# Designing a nanobody against a CS domain-containing protein

The target is a CS domain-containing protein from Stramenopiles.

Target sequence: MVATPRFHVTQDAAWVFVHVHVPFVRVSDMEFYVDNVDFTFFCKPYLLKLHFPHEVVDDELAKAVYDPNKENGTIVVHLPKKEPGQEFPDLDIPTSNGVSE

Starting nanobody, numbered sequentially: QVQLVESGGGLVQAGGSLRLSCAASGATDSLYSVTWFRQAPGKEREFVAAVKWSNGRTTYLPSVKGRFTISRDNAKNTVYLQMSSLKPEDTAVYYCGGVDILEIRLRRDASYWGQGTQVTVSS

Predicted complex (target, then binder):
């Protein structure tokens, strides 16, 4: 059984930030997958799938940083834009199981 | 803190095999993944293979997939890189890198580094 986590997406000129609110999970169990415009976060019972309007990359700069004090546990995924400066419209609109804030 | 120690390097003829070991000690519960990198003289350090600490999931550099196998022995806190069908271009210093759960690098970087072990493949 999977549940959709609370999330929101922000950006700057070079980055997309996916904020996923995941109370009471072990960080070591988190799974991340990035393929061009598709992003997946999985950590039982949570599943989040996002489809971005433009490409992101999962190179050496891509990272996830856990903050246990934010909303009982928030993971922030930092995804470089393939084309820096490109605007990603409609980031707060979910495209699959996610719940936007 | 986590300490990583590589071993198993050496001189081998082309077509041969070696197994590298990366022994992890210290606060190993803080590891998210362990990655093998390599660096040949005059070249940038390059990702070779990674294994997730909690479940053993693996990822490979395409040019070594099918020739190299990364694995973890949970009982020994040790990660192995089994290398077969070795070629002279595999000659490099091989490094074991560890990713910390506090800042998960999705690809190709590490929080902790071992000292390296030399692999030399002669033709």
């Amino acid at each position: 059984m999977v549940a959709t986590p609370r999330f929101h997406v922000t950006q700057d000129a070079a980055w997309v930030f996916v904020h996923v609110h995941v109370p009471f999970v072990r960080v070591s169990d988190m799974e991340f997958y990035v393929d061009n415009v598709d992003f997946t976060f999985f950590c039982k019972p949570y599943l989040l799938k996002l489809h971005f309007p433009h490409e992101v990359v999962d190179d050496e700069l891509a990272k996830a940083v856990y903050d246990p004090n934010k909303e009982n546990g928030t993971i922030v995924v930092h995804l470089p834009k393939k084309e820096p400066g490109q605007e990603f419209p409609d980031l707060d609109i979910p495209t699959s199981n996610g719940v936007s804030e | 803190q986590v300490q990583l120690v590589e071993s198993g390097g050496g001189l081998v003829q082309a077509g041969g095999s070696l197994r590298l070991s990366c022994a992890a000690s210290g606060a190993t519960d803080s590891l998210y993944s362990v990655t093998w990198f390599r660096q040949a003289p005059g070249k940038e350090r390059e990702f070779v293979a990674a294994v997730k600490w909690s479940n053993g999931r693996t990822t490979y550099l395409p040019s070594v997939k099918g020739r190299f196998t990364i694995s973890r022995d949970n009982a020994k806190n040790t990660v192995y890189l089994q290398m077969s069908s070795l070629k002279p271009e595999d000659t490099a210093v091989y490094y074991c890198g560890g990713v910390d759960i506090l800042e998960i690098r999705l690809r190709r970087d590490a929080s902790y580094w071992g000292q390296g072990t030399q692999v030399t493949v002669s033709s």

All structures here are computed, so every effect on binding is a prediction, not a measurement.

## Design 1

Problem: Is I104->N with L106->F, in the binder's CDR3 loop, expected to enhance or reduce affinity?

Solution: It is expected to reduce it greatly. Both original residues pack against target F32 and form backbone hydrogen bonds, with target A64 and A62 respectively. The variant has no reliable pose; polarity at 104 or bulk at 106 may be responsible.

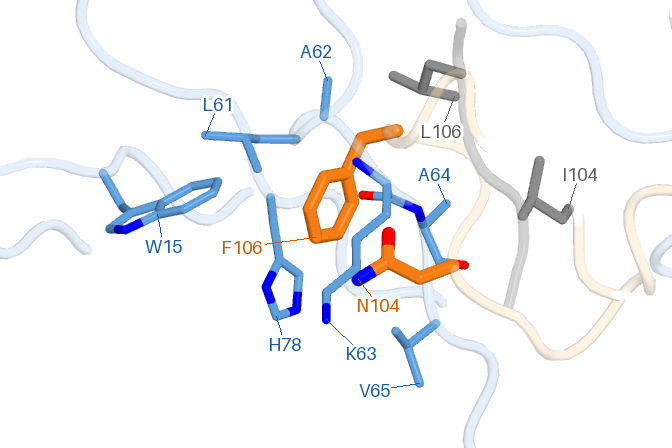
I104->N and L106->F overlaid on the earlier pose near target A62 to A64, with old side chains gray, new ones orange and target residues blue. Here and below, any dashes link polar atoms that lie close in one sampled model; the text counts only contacts that most of the models share.

## Design 2

Problem: Is predicted binding gained or reduced with N55->P and E103->P?

Solution: Sharply reduced. Binder N55, in CDR2, only grazes target E31, but binder E103 forms a salt bridge with target K63. Proline removes that charge and constrains the backbone, perhaps explaining why no convincing complex emerges.

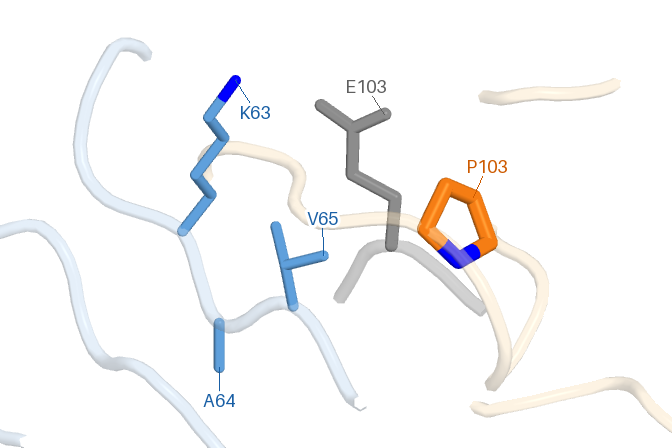
E103->P overlaid on the earlier pose near target K63 to V65.

## Design 3

Problem: Do Y32->W and L102->Y make the modelled binder stickier?

Solution: Yes, and this becomes the best design so far. In CDR1, W32 keeps the tyrosine's contacts with target S28 and M30. Whereas L102 hardly reaches the target, Y102 packs against target Y66 and P68 and bonds backbone to backbone with Y66. That added grip plausibly outweighs binder L106 losing target A62, though neither mutation is tested alone.

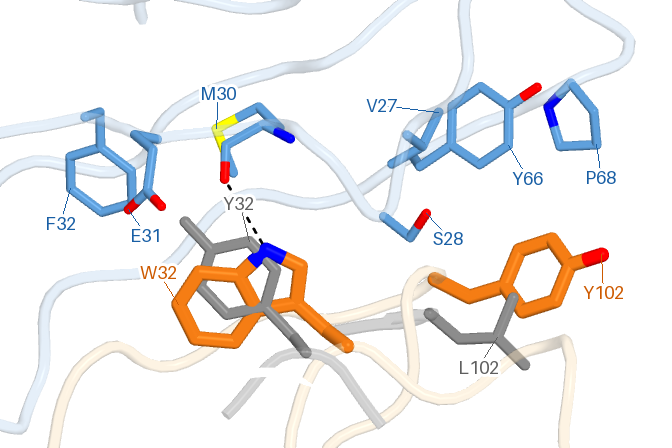
Y32->W and L102->Y with target S28, M30, Y66 and P68.

## Design 4

Problem: How should Y102->F with E103->I rank against the best design so far in predicted binding?

Solution: Far below it. The binder loses both the hydroxyl of the ring lying against target Y66 and the charge that pairs with target K63. The pose becomes uncertain, and either loss could be the cause.

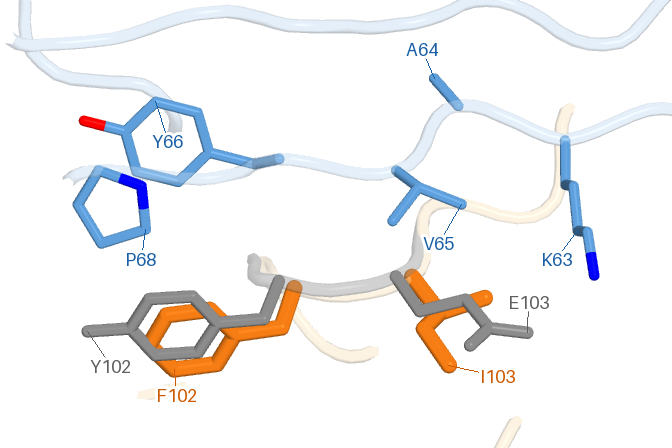
Y102->F and E103->I with target K63, Y66 and P68.

## Design 5

Problem: How is the variant with K52->R and R105->E predicted to fare?

Solution: Better, and both mutations carry forward. In CDR2, R52 preserves the lysine's salt bridge with target E31. Binder R105 places a positive charge near target K63, whereas E105 packs against that lysine. Relief of repulsion is a likely contributor.

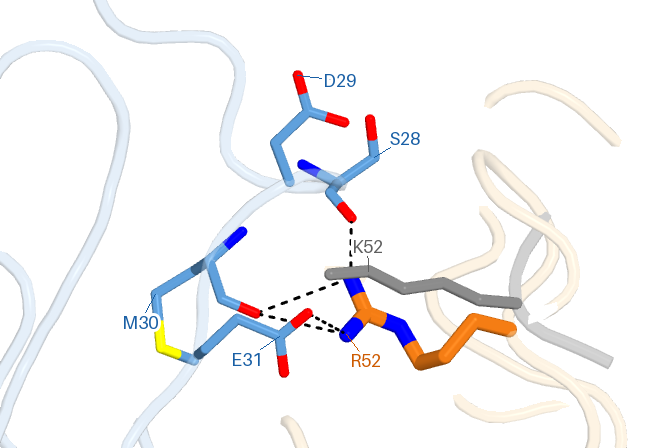
K52->R with target S28 to E31.

## Design 6

Problem: Is W32->Y with D109->S expected to enhance or reduce affinity?

Solution: A large reduction is expected. Tyrosine keeps the contacts with target S28 and M30, and binder position 109 has no lasting target contact either way. Binder I104 shifts from target M30 to F32, and binder E105 stops packing against target K63, but these shifts do not clearly explain the drop.

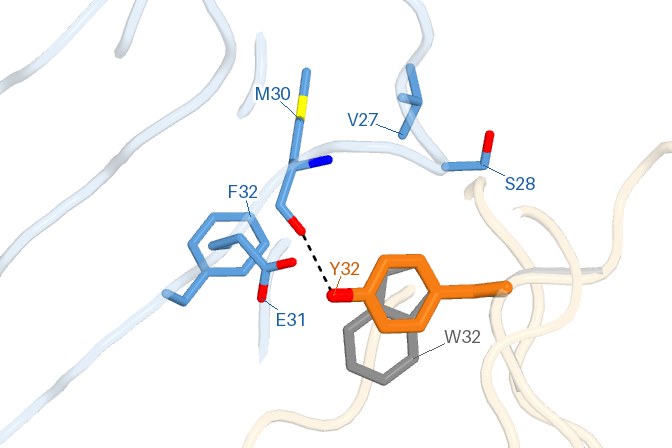
W32->Y with target S28, M30 and F32.

## Design 7

Problem: Is computed binding gained or reduced with R57->S and R107->K?

Solution: Greatly reduced. Binder R57 forms a salt bridge with target E31, and binder R107 rests against target E60. Serine cannot supply the bridge, while lysine keeps the charge but changes its shape. No dependable pose remains to separate their effects.

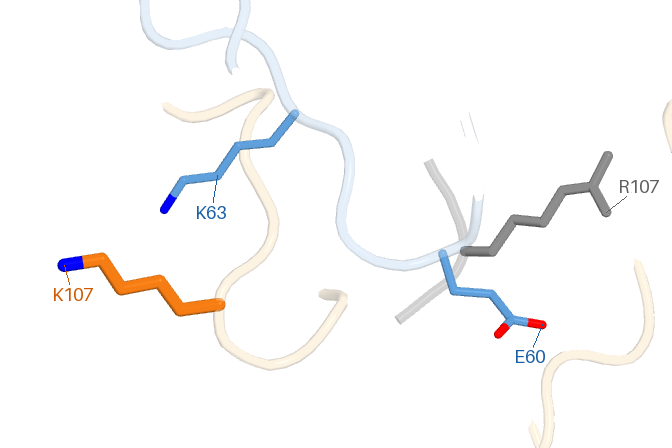
R107->K overlaid on the earlier pose near target E60 and K63.

## Design 8

Problem: Are I101->S and E103->S predicted to make the binder stickier?

Solution: No, much less sticky. Binder I101 covers target V27 and S28, while binder E103 pairs with target K63. Serines offer neither the nonpolar surface nor the charge, which may be why the binder finds no clear placement.

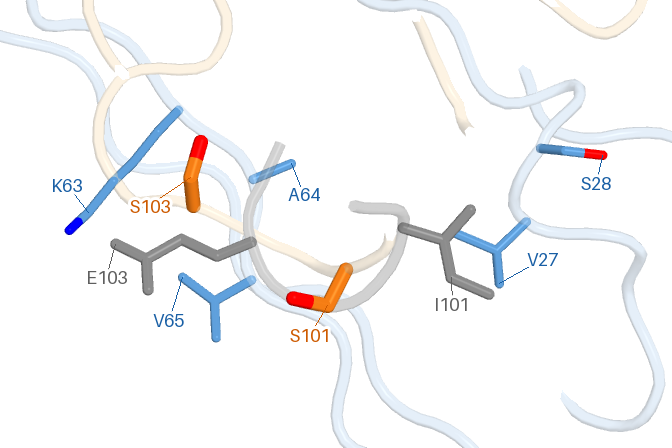
I101->S and E103->S overlaid on the earlier pose near target V27, S28 and K63.

## Design 9

Problem: Where should I104->V with R108->G rank in predicted binding?

Solution: Far below the best design so far. V104 keeps target M30 and the backbone bond to target A64, but no longer packs against A64. Binder R108 lies against target E60 and L61, whereas glycine only brushes E60. Both smaller residues give up packing, a plausible cost.

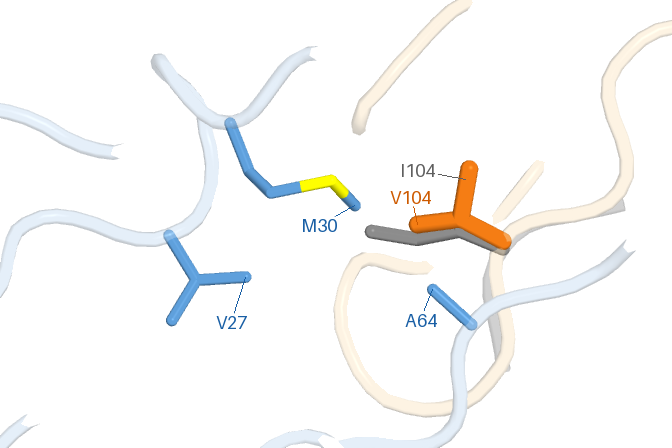
I104->V with target V27, M30 and A64.

## Design 10

Problem: How is Y102->L with R108->V expected to fare against the best design so far?

Solution: Much worse. The binder gives up the ring against target Y66 and P68 and the long, positive side chain beside target E60 and L61. The model cannot place it confidently. Since the starting design docks with L102, that leucine alone may not explain this.

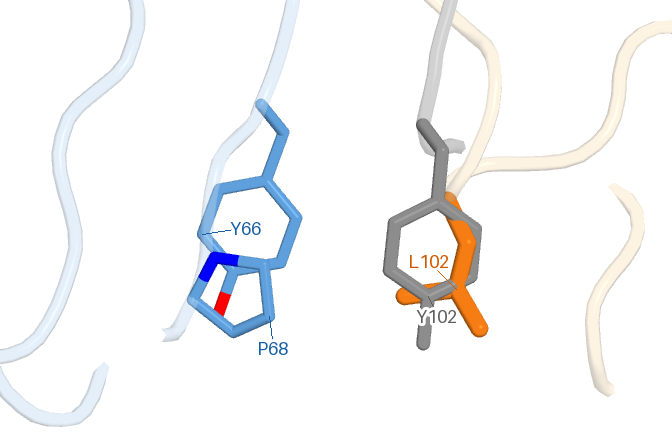
Y102->L overlaid on the earlier pose near target Y66 and P68.

## Design 11

Problem: Is R52->T with Y102->F expected to enhance or reduce affinity?

Solution: It is expected to reduce it sharply. Binder R52 bonds to the backbone of target S28 and M30 and pairs with target E31; short, neutral threonine probably cannot do the same. F102 again appears in a variant without a settled pose, but never on its own.

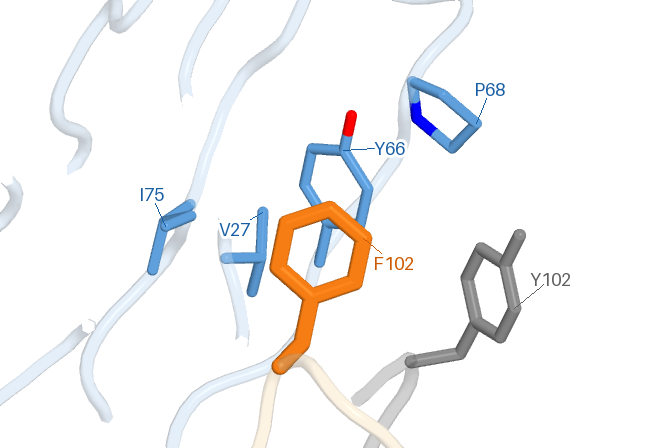
Y102->F overlaid on the earlier pose near target Y66 and P68.

## Design 12

Problem: Is modelled binding gained or reduced with L31->S and I101->S?

Solution: Heavily reduced. Binder L31 only skims target S28, while binder I101 packs against target V27 and S28. As in design 8, S101 comes with an unresolved pose, suggesting that this patch needs nonpolar cover.

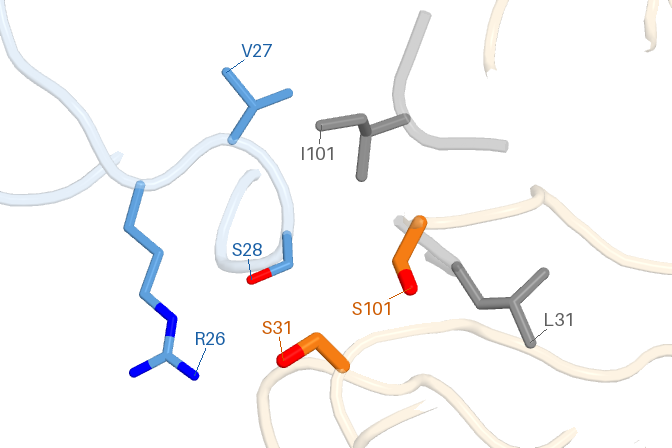
L31->S and I101->S overlaid on the earlier pose near target R26 to S28.

## Design 13

Problem: Should L106->S and R108->K make the predicted binder stickier?

Solution: No, far less sticky. S106 trades packing against target F32 and D58 for a hydrogen bond to the backbone of target E60. K108 keeps target L61 but loses E60. More distant contacts with target V27, D29 and M30 also disappear, so one new bond seems poor compensation.

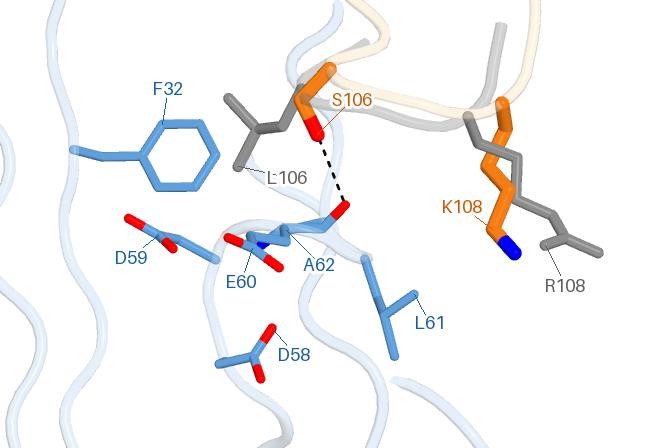
L106->S and R108->K with target F32, D58, E60 and L61.

## Design 14

Problem: How should I101->V with I104->L rank in computed binding?

Solution: Far below the best design so far. The binder's isoleucines cover target V27 and S28, and target M30 and A64, respectively. Both replacements are nonpolar, yet no credible pose results, hinting that length and branching matter too.

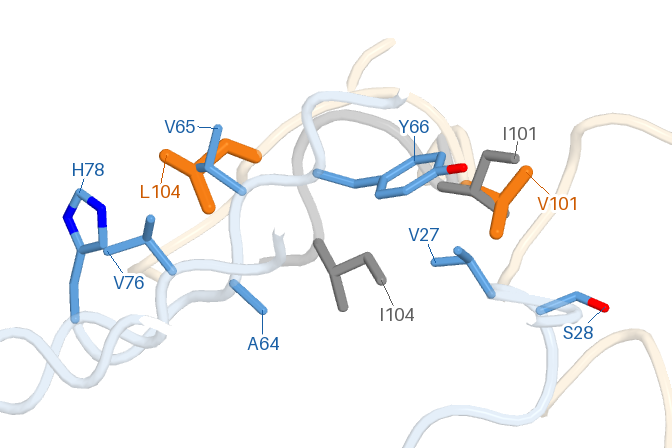
I101->V and I104->L overlaid on the earlier pose near target V27, S28 and A64.

## Design 15

Problem: How does R52->S with R57->K fare in the predictions?

Solution: Much worse. Both binder arginines form salt bridges with target E31. Serine removes one charge, and lysine offers fewer hydrogen-bond donors at the other. Weaker pairing with E31 could explain the uncertain pose.

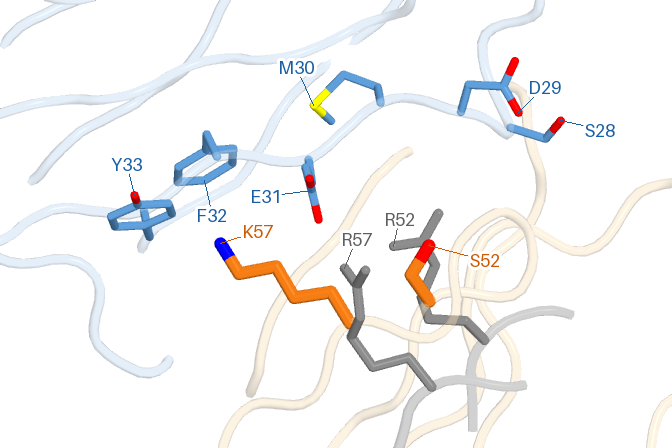
R52->S and R57->K with target S28 to Y33.

## Design 16

Problem: Is I104->M with L106->M expected to enhance or reduce affinity?

Solution: It is expected to enhance it, making this the best design so far. M104 adds target V27 to its contacts with M30 and A64. M106 keeps target F32 and swaps D58 for A62, regaining the backbone bond there. Flexible, unbranched methionines may fit this surface better, although binder R52 loses its bonds to the target backbone.

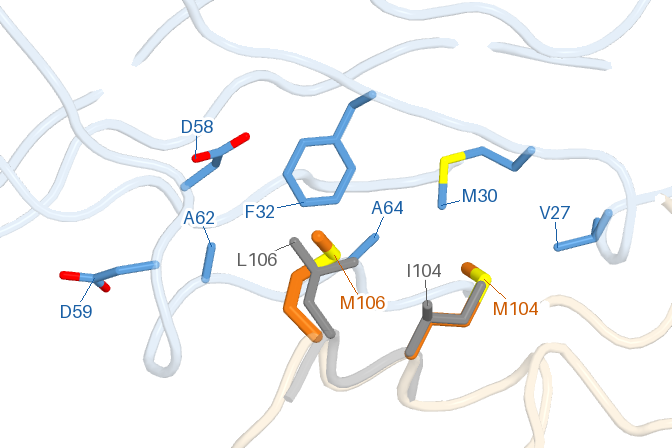
I104->M and L106->M with target V27, M30, F32, A62 and A64.

## Design 17

Problem: Is predicted binding gained or reduced with E105->R and M106->L?

Solution: Reduced. Binder E105 now has a salt bridge with target K63, which R105 replaces with like-charge contact. L106 leaves target F32 and A62 for D58, losing the backbone bond. Binder R52 regains its backbone bonds and binder R108 pairs with target E60, apparently without making up the difference.

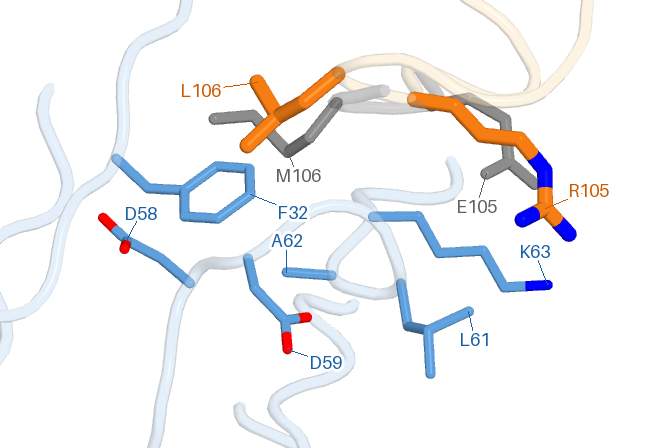
E105->R and M106->L with target F32, D58, A62 and K63.

## Design 18

Problem: Are M106->L and R108->P expected to make the binder stickier?

Solution: No, much less sticky. Binder M106 engages target F32 and A62, and binder R108 bonds backbone to backbone with target E60. Proline lacks a backbone hydrogen to donate and may distort the loop, but with no trustworthy pose this remains an inference.

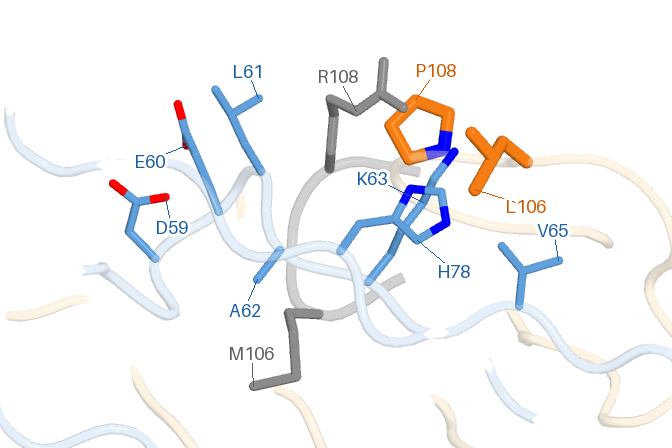
M106->L and R108->P overlaid on the earlier pose near target E60 to K63.

## Design 19

Problem: How should R57->N with M104->L rank in predicted binding?

Solution: Far below the best design so far. Binder R57 hydrogen-bonds to target Y33, and binder M104 spans target V27, M30 and A64. The shorter replacements may not reach these partners, and the pose is again unreliable.

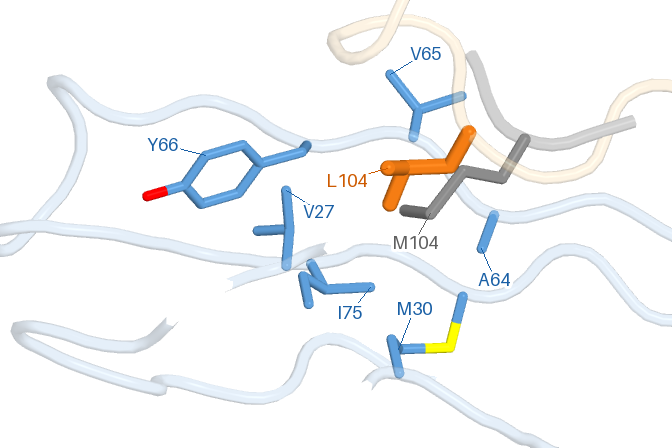
M104->L with target V27, M30 and A64.

## What the target wants

Design 16 is the best overall and is predicted to bind far better than the start. It carries Y32->W, K52->R, L102->Y, I104->M, R105->E and L106->M.

Final sequence: QVQLVESGGGLVQAGGSLRLSCAASGATDSLWSVTWFRQAPGKEREFVAAVRWSNGRTTYLPSVKGRFTISRDNAKNTVYLQMSSLKPEDTAVYYCGGVDIYEMEMRRDASYWGQGTQVTVSS

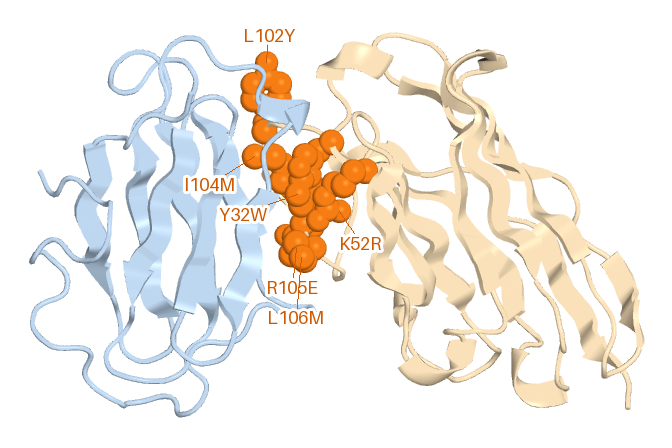
The final complex, with the target pale blue, the binder pale orange and mutated side chains as orange spheres.

The predictions favor a CDR3 whose backbone bonds to target E60, A62, A64 and Y66 through binder positions 108, 106, 104 and 102. They favor isoleucine at 101 and methionines at 104 and 106 over target V27, M30 and F32, tyrosine at 102 against target Y66 and P68, and tryptophan at 32 beside target S28 and M30.

They also favor complementary charge: binder glutamates at 103 and 105 for target K63, and arginines at 52 and 57 near target E31 and Y33, and at 107 and 108 near target E60.

They disfavor shrinking these side chains, polar replacements at the nonpolar positions, prolines in CDR3 and positive charge at 105. Because every mutation comes paired with another, these preferences remain inferences.